Editing an antibody Fv against an RNA-binding protein

The target is an RNA-binding protein, whose residues are written without a prefix: MNQKLKTKATITCPKCNFKKEEKMPTDACQHFYKCTSCGEVLKPKDGECCVFCSYADSKCPPKQFESKETV

The starting Fv, with heavy (H:) and light (L:) chains each numbered sequentially: VH: QVQLVQSGAEVKKPGASVKVSCKASGYNITYSLIHWVRQAPGQGLEWMGEIYPPYAVTNYNEKFNTRVTMTRDTSTSTVYMELSSLRSEDTAVYYCVLQNYIGGTNVLEYWGQGTTVTVSS VL: DIQLTQSPSFLSASVGDRVTITCSASTSVSDVEWYQQKPGKAPKLLIYTGSILHSGVPSRFSGSGSGTEFTLTISSLQPEDFATYYCHQDSDDPWTFGQGTKLEIK

The predicted pose of the binder on its target:
Amino acid sequence: MNQKLKTKATITCPKCNFKKEEKMPTDACQHFYKCTSCGEVLKPKDGECCVFCSYADSKCPPKQFESKETV
Amino acid sequence: QVQLVQSGAEVKKPGASVKVSCKASGYNITYSLIHWVRQAPGQGLEWMGEIYPPYAVTNYNEKFNTRVTMTRDTSTSTVYMELSSLRSEDTAVYYCVLQNYIGGTNVLEYWGQGTTVTVSS
Amino acid sequence: DIQLTQSPSFLSASVGDRVTITCSASTSVSDVEWYQQKPGKAPKLLIYTGSILHSGVPSRFSGSGSGTEFTLTISSLQPEDFATYYCHQDSDDPWTFGQGTKLEIK
């Protein structure tokens, strides 16, 4: 089943557990995110591309279809 | 400076197909969504769908799902929209639109000049 | 599909007037964008996220609203504001536009 590109994801702040749906860039990996509830500045976990890959319910757009890159 | 240049006007008969090209300059289209929006004479804007060129992933408006195909050639920074089984009500200006991320959101920021497709007997 | 209904569909006003255009959504949306289109030209982004002016847009334009009701306001109409205006939603697929408001300047 073909899936469409997700440009939104729900991010969960690791400090205060506040959840918010955020729109994601399609042409960059976002490195910093400020929680809109507590103000904590998030950055990706070691080895991950962006804050959405680390703390959201979806990978960022550049990473969503990596397996499709084969031939 | 981003610029989208579309192929020229087309005149088609009912039942034919049309393929419109959209070439990006000043921007690498391999990372951003490209949308297609059409406008019939004297009418409003209608979203047809989108392509994500890095993986050629598409999302079509269900109204067009059986008749529209969007493709890309990343080596030439070009996307294509093909509409088949043309009817007179497909007469419109067809726009390609490059999505950009600003202020924490995605917007339809850069529009091609439009391609007029006329479908007549 | 989320339907956007603009009011009025046609408006005639004088230079210097305050003009307000309404966009009503059939169900709640996060926000709308506003576009200006002049004859023979592609649409131009004016406002995104309901209220933020795009780069280069004059401060006489403003947007407001939430939920199902949104407005575009031109505080002091100028001759170059003669155009058709569209609201747009990207909260749900398919993306949809309002039917447009044609603004004539008298």

All structures and binding effects here are a prediction model's presumably reasonable guesses, not measurements.

What does H:L33F/L:D90N do in the first round? H:L33 in CDR-H1 rests against target residues L5 and T26, and L:D90 in CDR-L3 forms a salt bridge with K23. Predicted affinity decreases sharply, and the variant cannot be placed reliably. The ring may crowd L5 and T26, while asparagine removes a charge that complements the lysine.

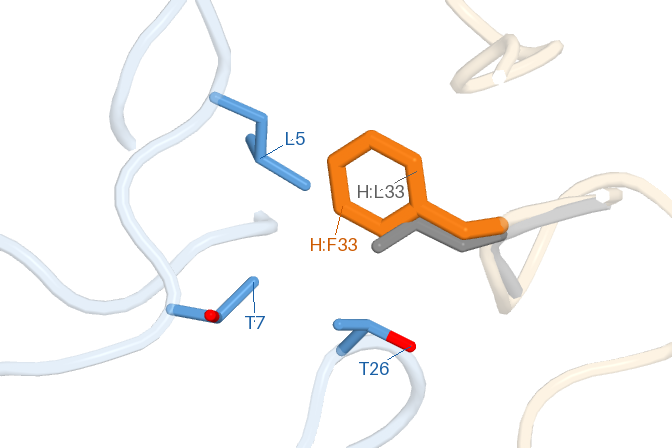
H:L33F overlaid on the earlier pose near L5, T7 and T26, with the old side chain gray, the new one orange and target residues blue. Here and below, any dashes link polar atoms that lie close in one sampled model; some don't hold up in repeat predictions, and the text doesn't count them.

How does the starting design respond to H:V57A/L:D90G? H:V57 in CDR-H2 touches K4 and F65, and L:D90 pairs with K23. The calculation strongly disfavors the pair, again finding no dependable pose. Both failed variants lack the aspartate, which suggests its charge matters, although alanine also offers less surface to F65.

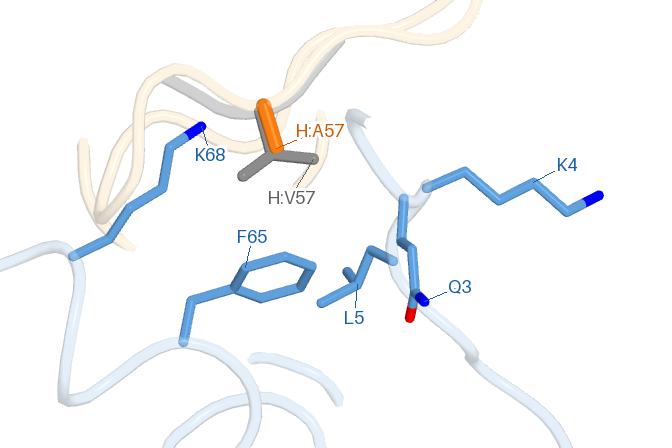
H:V57A overlaid on the earlier pose near K4 and F65.

What follows from H:Y101H/H:E109D, both in CDR-H3? H:Y101 lies along K23, M24 and P25 and hydrogen-bonds to the K23 backbone, while H:E109 has no lasting target contact. The pair is predicted to boost binding and becomes the working design. Histidine keeps only the packing with M24 and P25, and aspartate stays off the target. A smaller ring may fit better, or H:D109 may reshape the loop, but the contacts do not explain the gain.

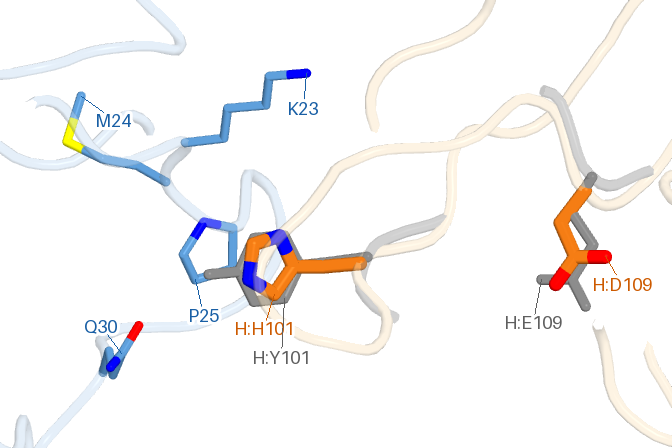
H:Y101H/H:E109D, with K23, M24, P25 and Q30.

Where does H:V57I/H:H101Y lead? The valine contacts K4 and F65, and the histidine M24 and P25. Predicted affinity decreases. Isoleucine keeps the valine's partners, and tyrosine recovers its hydrogen bond to the K23 backbone, so an extra bond does not guarantee a better design. The result fits a preference for histidine, though the bulkier isoleucine could also be responsible.

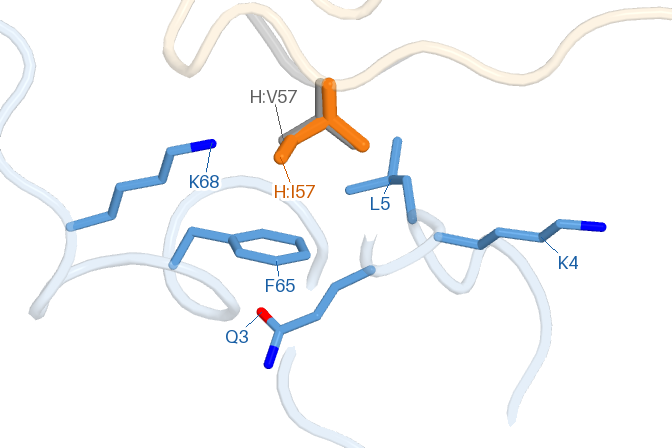
H:V57I, with K4, L5 and F65.

What is the effect of H:Y31W/L:W95Y? H:Y31 in CDR-H1 now only grazes T26 and D27, and L:W95 in CDR-L3 has no regular partner on the target. Predicted affinity is essentially unchanged, and the edits are not kept. The new rings are as loosely engaged as the old, which may explain the indifference, although a salt bridge appears between L:D31 and K23.

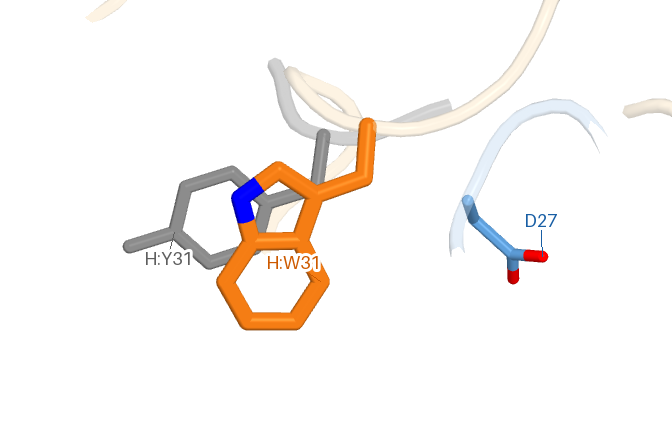
H:Y31W, with D27.

How does H:Y27A/L:D93S compare? H:Y27 in CDR-H1 hydrogen-bonds to D27, and L:D93 in CDR-L3 forms a salt bridge with K4. The calculation shows no real preference, so the working design stands. Both contacts vanish, but H:Y31 gains a backbone hydrogen bond to T26 and H:N59 a hydrogen bond to K4. These neighbors may compensate, making the original contacts replaceable.

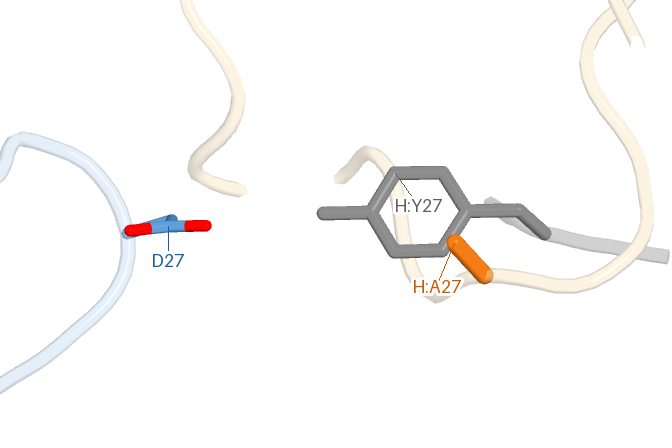
H:Y27A, with D27.

What happens with H:V57F/H:T105W? H:V57 sits against K4 and F65, and H:T105 in CDR-H3 hydrogen-bonds to K23. The edits are expected to reduce affinity greatly, and no convincing pose emerges. Either large ring could crowd its site, and tryptophan also lacks the hydroxyl that threonine can offer the lysine.

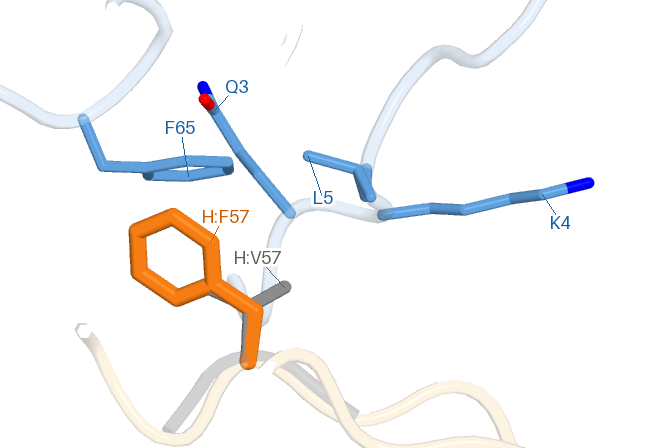
H:V57F overlaid on the earlier pose near K4 and F65.

What comes of L:S91W/L:W95Y in CDR-L3? L:S91 makes a backbone hydrogen bond with K8, while L:W95 makes no consistent contact. This round is favored by the calculation, and both edits join the working design. L:W91 lies against K8, E21 and K23, and L:Y95 hydrogen-bonds to K8. Elsewhere H:N106 gains packing with K23 as H:L33 loses it with L5. The broad indole plausibly suits the hydrocarbon stems of these charged strand residues. L:W95Y brought no gain alongside H:Y31W, so it may depend on its new neighbor.

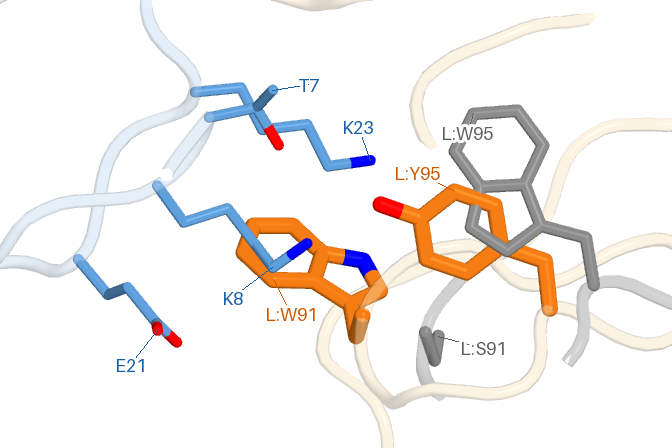
L:S91W/L:W95Y, with K8, E21 and K23.

How does H:H101Y/H:N106I fare? H:H101 touches M24 and P25, while H:N106, also in CDR-H3, leans on K23 and hydrogen-bonds to the M24 backbone. Predicted affinity falls steeply. Tyrosine regains its earlier contacts, and isoleucine still touches K23 but loses the bond to M24. Leaving a backbone group without its polar partner is a likely cost, perhaps added to that of the tyrosine.

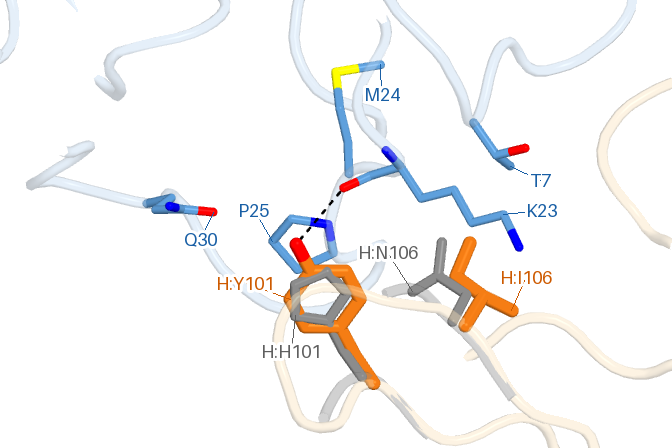
H:H101Y/H:N106I, with K23, M24 and P25.

What about H:Y55R/L:D93Y? H:Y55 in CDR-H2 hydrogen-bonds to the P62 backbone and lies against F65 and E69, while L:D93 pairs with K4. The combination is predicted to diminish binding severely. Arginine still touches F65 and bonds to its backbone instead of P62's, and L:Y93 merely brushes L5 and T7. Since the K4 salt bridge was dispensable earlier, suspicion falls on losing H:Y55 or on the added bulk at L:93.

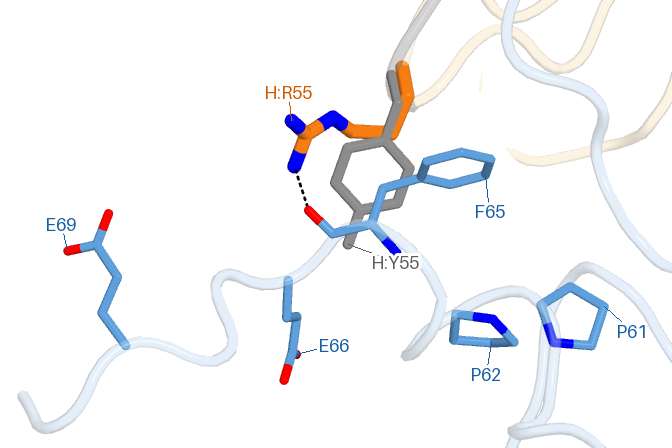
H:Y55R, with P62, F65 and E69.

How do the CDR-H3 edits H:G104I/H:N106V play out? H:G104 skims E22 and K23, and H:N106 engages K23 and the M24 backbone. The calculation disfavors them heavily. Isoleucine reaches the target's H31 and Y33, while valine keeps only K23. H:H101 trades M24 for a hydrogen bond to D27, and L:W91 picks up E22. The loop appears to shift, and its new contacts seem a poor substitute for its hold on M24.

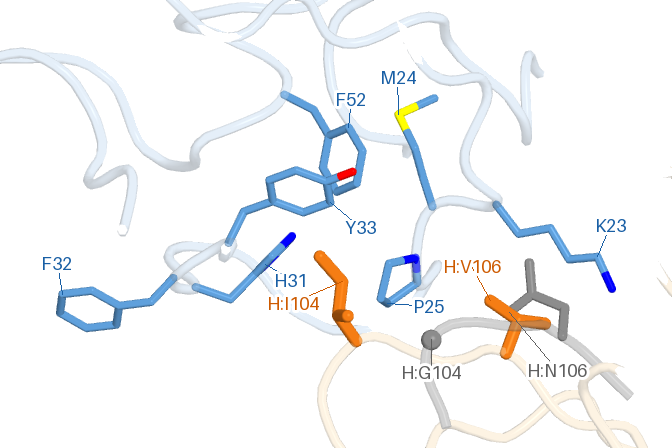
H:G104I/H:N106V, with the target's K23, M24, H31 and Y33.

What does H:Y27W/H:P53V bring? H:Y27 hydrogen-bonds to D27, and H:P53 in CDR-H2 has no stable target contact. The pair is expected to enhance affinity and is carried forward. Tryptophan hardly reaches D27 and valine remains off the target, but H:Y31 now packs against D27 and P62 and makes a backbone hydrogen bond with T26. The benefit is probably indirect, with one or both edits settling the loops around H:Y31.

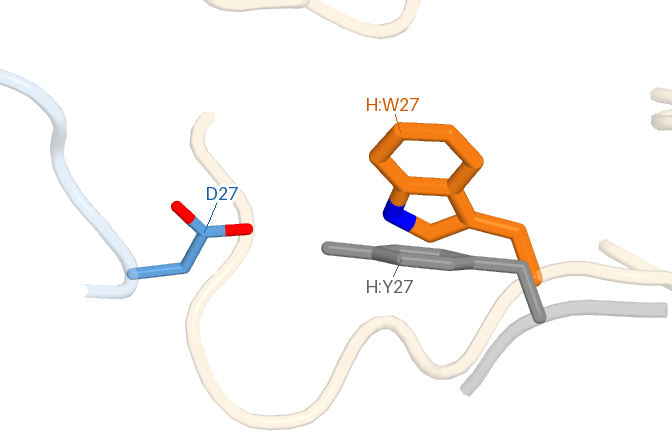
H:Y27W, with D27.

What results from H:Y31L/H:L33I? H:Y31 engages T26, D27 and P62, and H:L33 again contacts both L5 and T26. Predicted affinity decreases by a wide margin. Leucine keeps T26 and D27 but misses P62, and isoleucine retains the old partners. In CDR-H2, H:Y52 swaps packing on T26 for F65, H:Y55 loses its bond to P62, and H:N59 leaves K4. Removing the ring or moving a branch nearer the backbone may thus unsettle the adjacent loop.

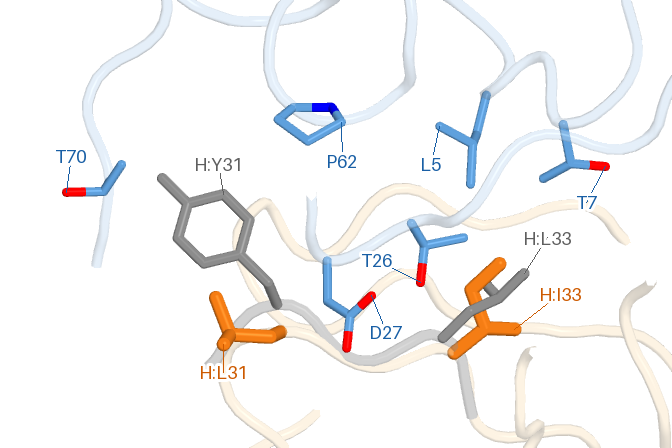
H:Y31L/H:L33I, with L5, T26, D27 and P62.

And H:Y31S/H:L33M, starting from the same contacts with T26, D27, P62 and L5? These edits are predicted to diminish binding. Serine keeps only D27, and methionine sits loosely near L5, T7 and T26. K23 also loses its packing with H:N106 and a salt bridge with L:E33. Serine is presumably too short to reach P62, and flexible methionine may fill its site less snugly than leucine.

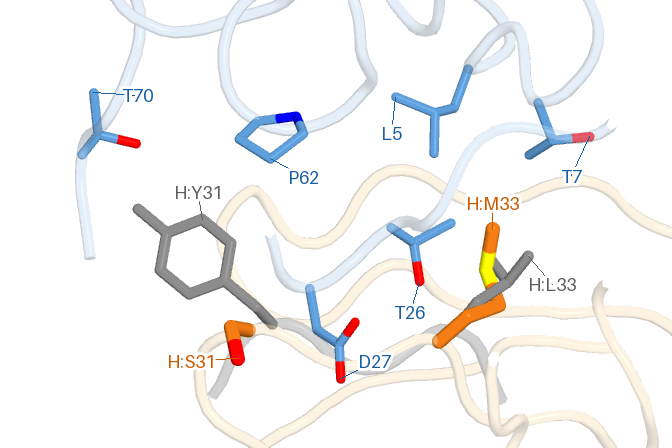
H:Y31S/H:L33M, with L5, T7, T26, D27 and P62.

What does the calculation make of H:Y52Q/H:N59Y in CDR-H2? H:Y52 nestles against L5, T26 and P61 and hydrogen-bonds to the T26 backbone, while H:N59 touches K4. The variant is strongly disfavored, with no trustworthy pose. Glutamine probably cannot replace a ring that combines nonpolar packing with a polar bond, though tyrosine could also crowd K4.

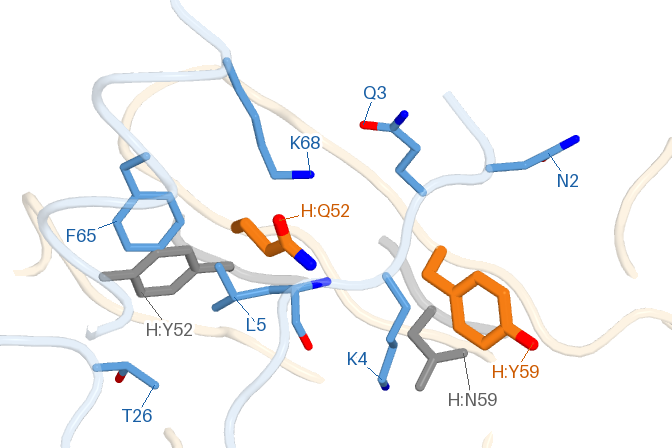
H:Y52Q/H:N59Y, with K4, L5, T26 and F65.

Where does H:Y31R/H:Y55S leave the design? H:Y31 meets T26, D27 and P62, while H:Y55 bonds to the P62 backbone and now lies against F65, K68 and T70. The pair is expected to reduce affinity. Arginine touches only D27, with no salt bridge despite the opposite charges, and serine touches only F65. Both let go of P62, suggesting that the rings supply a reach and shape these replacements lack.

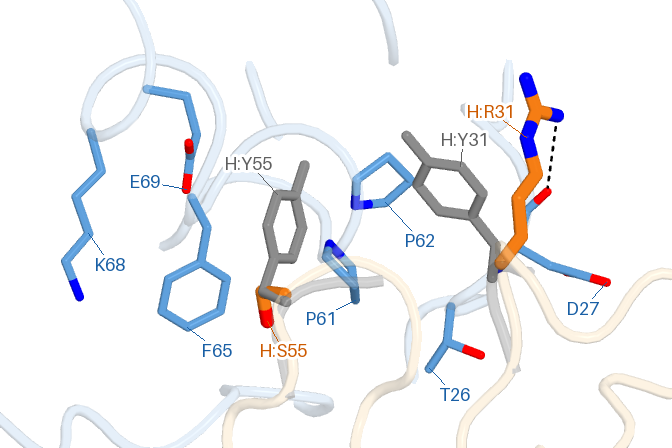
H:Y31R/H:Y55S, with T26, D27, P62 and F65.

How does H:G104I/L:D31I turn out? H:G104 lightly touches E22 and K23, and L:D31 in CDR-L1 forms a salt bridge with K23. Predicted affinity decreases. H:I104 only grazes K23, L:I31 makes no steady contact, and L:Y95 loses its bond to K8. The lost charge is a plausible cause, and the loop may also need glycine's flexibility.

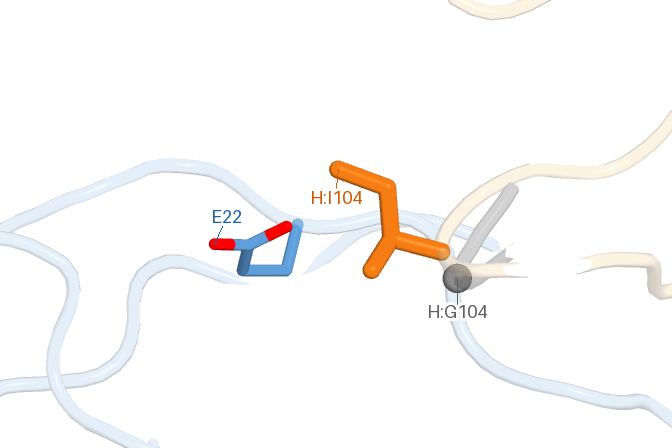
H:G104I, with E22.

What is the outcome of H:N106G/L:E33Q? H:N106 engages K23 and the M24 backbone, and L:E33 in CDR-L1 forms a salt bridge with K23. The calculation disfavors this pair. Both replacements scarcely touch K23, and the M24 bond disappears. L:D31 also loses its salt bridge, and H:Y31 its contacts with T26 and P62. Weakening the grip around K23 and M24 appears to loosen distant parts of the interface too.

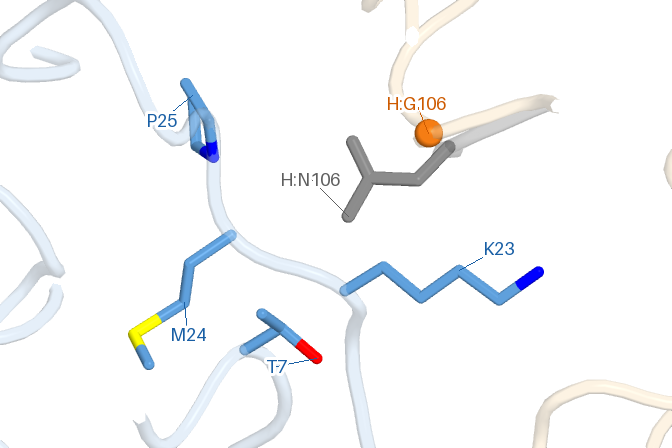
H:N106G, with K23, M24 and P25.

The best design is the working design left by round twelve, carrying H:Y27W/H:P53V/H:Y101H/H:E109D/L:S91W/L:W95Y. It is predicted to bind far better than the start, with moderate confidence in its interface: VH: QVQLVQSGAEVKKPGASVKVSCKASGWNITYSLIHWVRQAPGQGLEWMGEIYVPYAVTNYNEKFNTRVTMTRDTSTSTVYMELSSLRSEDTAVYYCVLQNHIGGTNVLDYWGQGTTVTVSS VL: DIQLTQSPSFLSASVGDRVTITCSASTSVSDVEWYQQKPGKAPKLLIYTGSILHSGVPSRFSGSGSGTEFTLTISSLQPEDFATYYCHQDWDDPYTFGQGTKLEIK

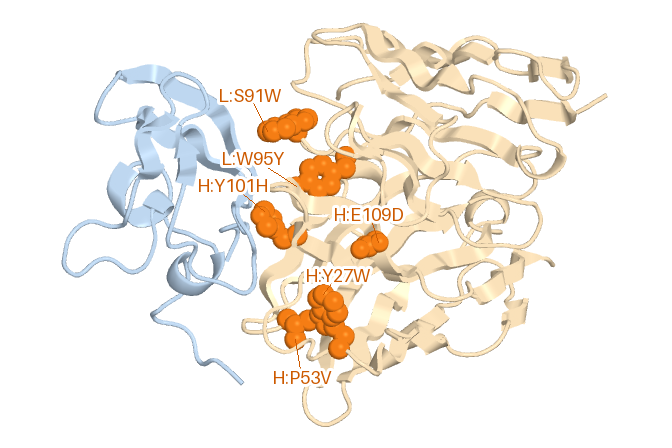
The final complex, with the target pale blue, the binder pale orange and the side chains that differ from the start as orange spheres.

What does this target want from a binder? Edits always came in pairs, so preferences at single positions are inferences. The predictions favor surrounding K23 with the acidic L:D31, L:E33 and L:D90 and the hydroxyl of H:T105, with asparagine at H:106 bonding to the M24 backbone. They favor a broad aromatic at L:91 across K8, E21 and K23, tyrosine at L:95 to bond with K8, and a compact histidine at H:101 beside P25.

Around L5, T26, D27, P61, P62 and F65, the predictions favor tyrosines at H:31, H:52 and H:55, whose rings provide packing while their hydroxyl or backbone groups find hydrogen bonds. Modest aliphatic side chains, H:L33 and H:V57, complete this patch, with H:N59 beside K4. H:W27 and H:V53 may support it indirectly, whereas the salt bridge from L:D93 to K4 seems optional.

The predictions argue against neutralizing the acids around K23, replacing those three tyrosines with nonaromatic residues, giving up the amide at H:106, or adding bulk at H:33, H:57, H:104 and H:105.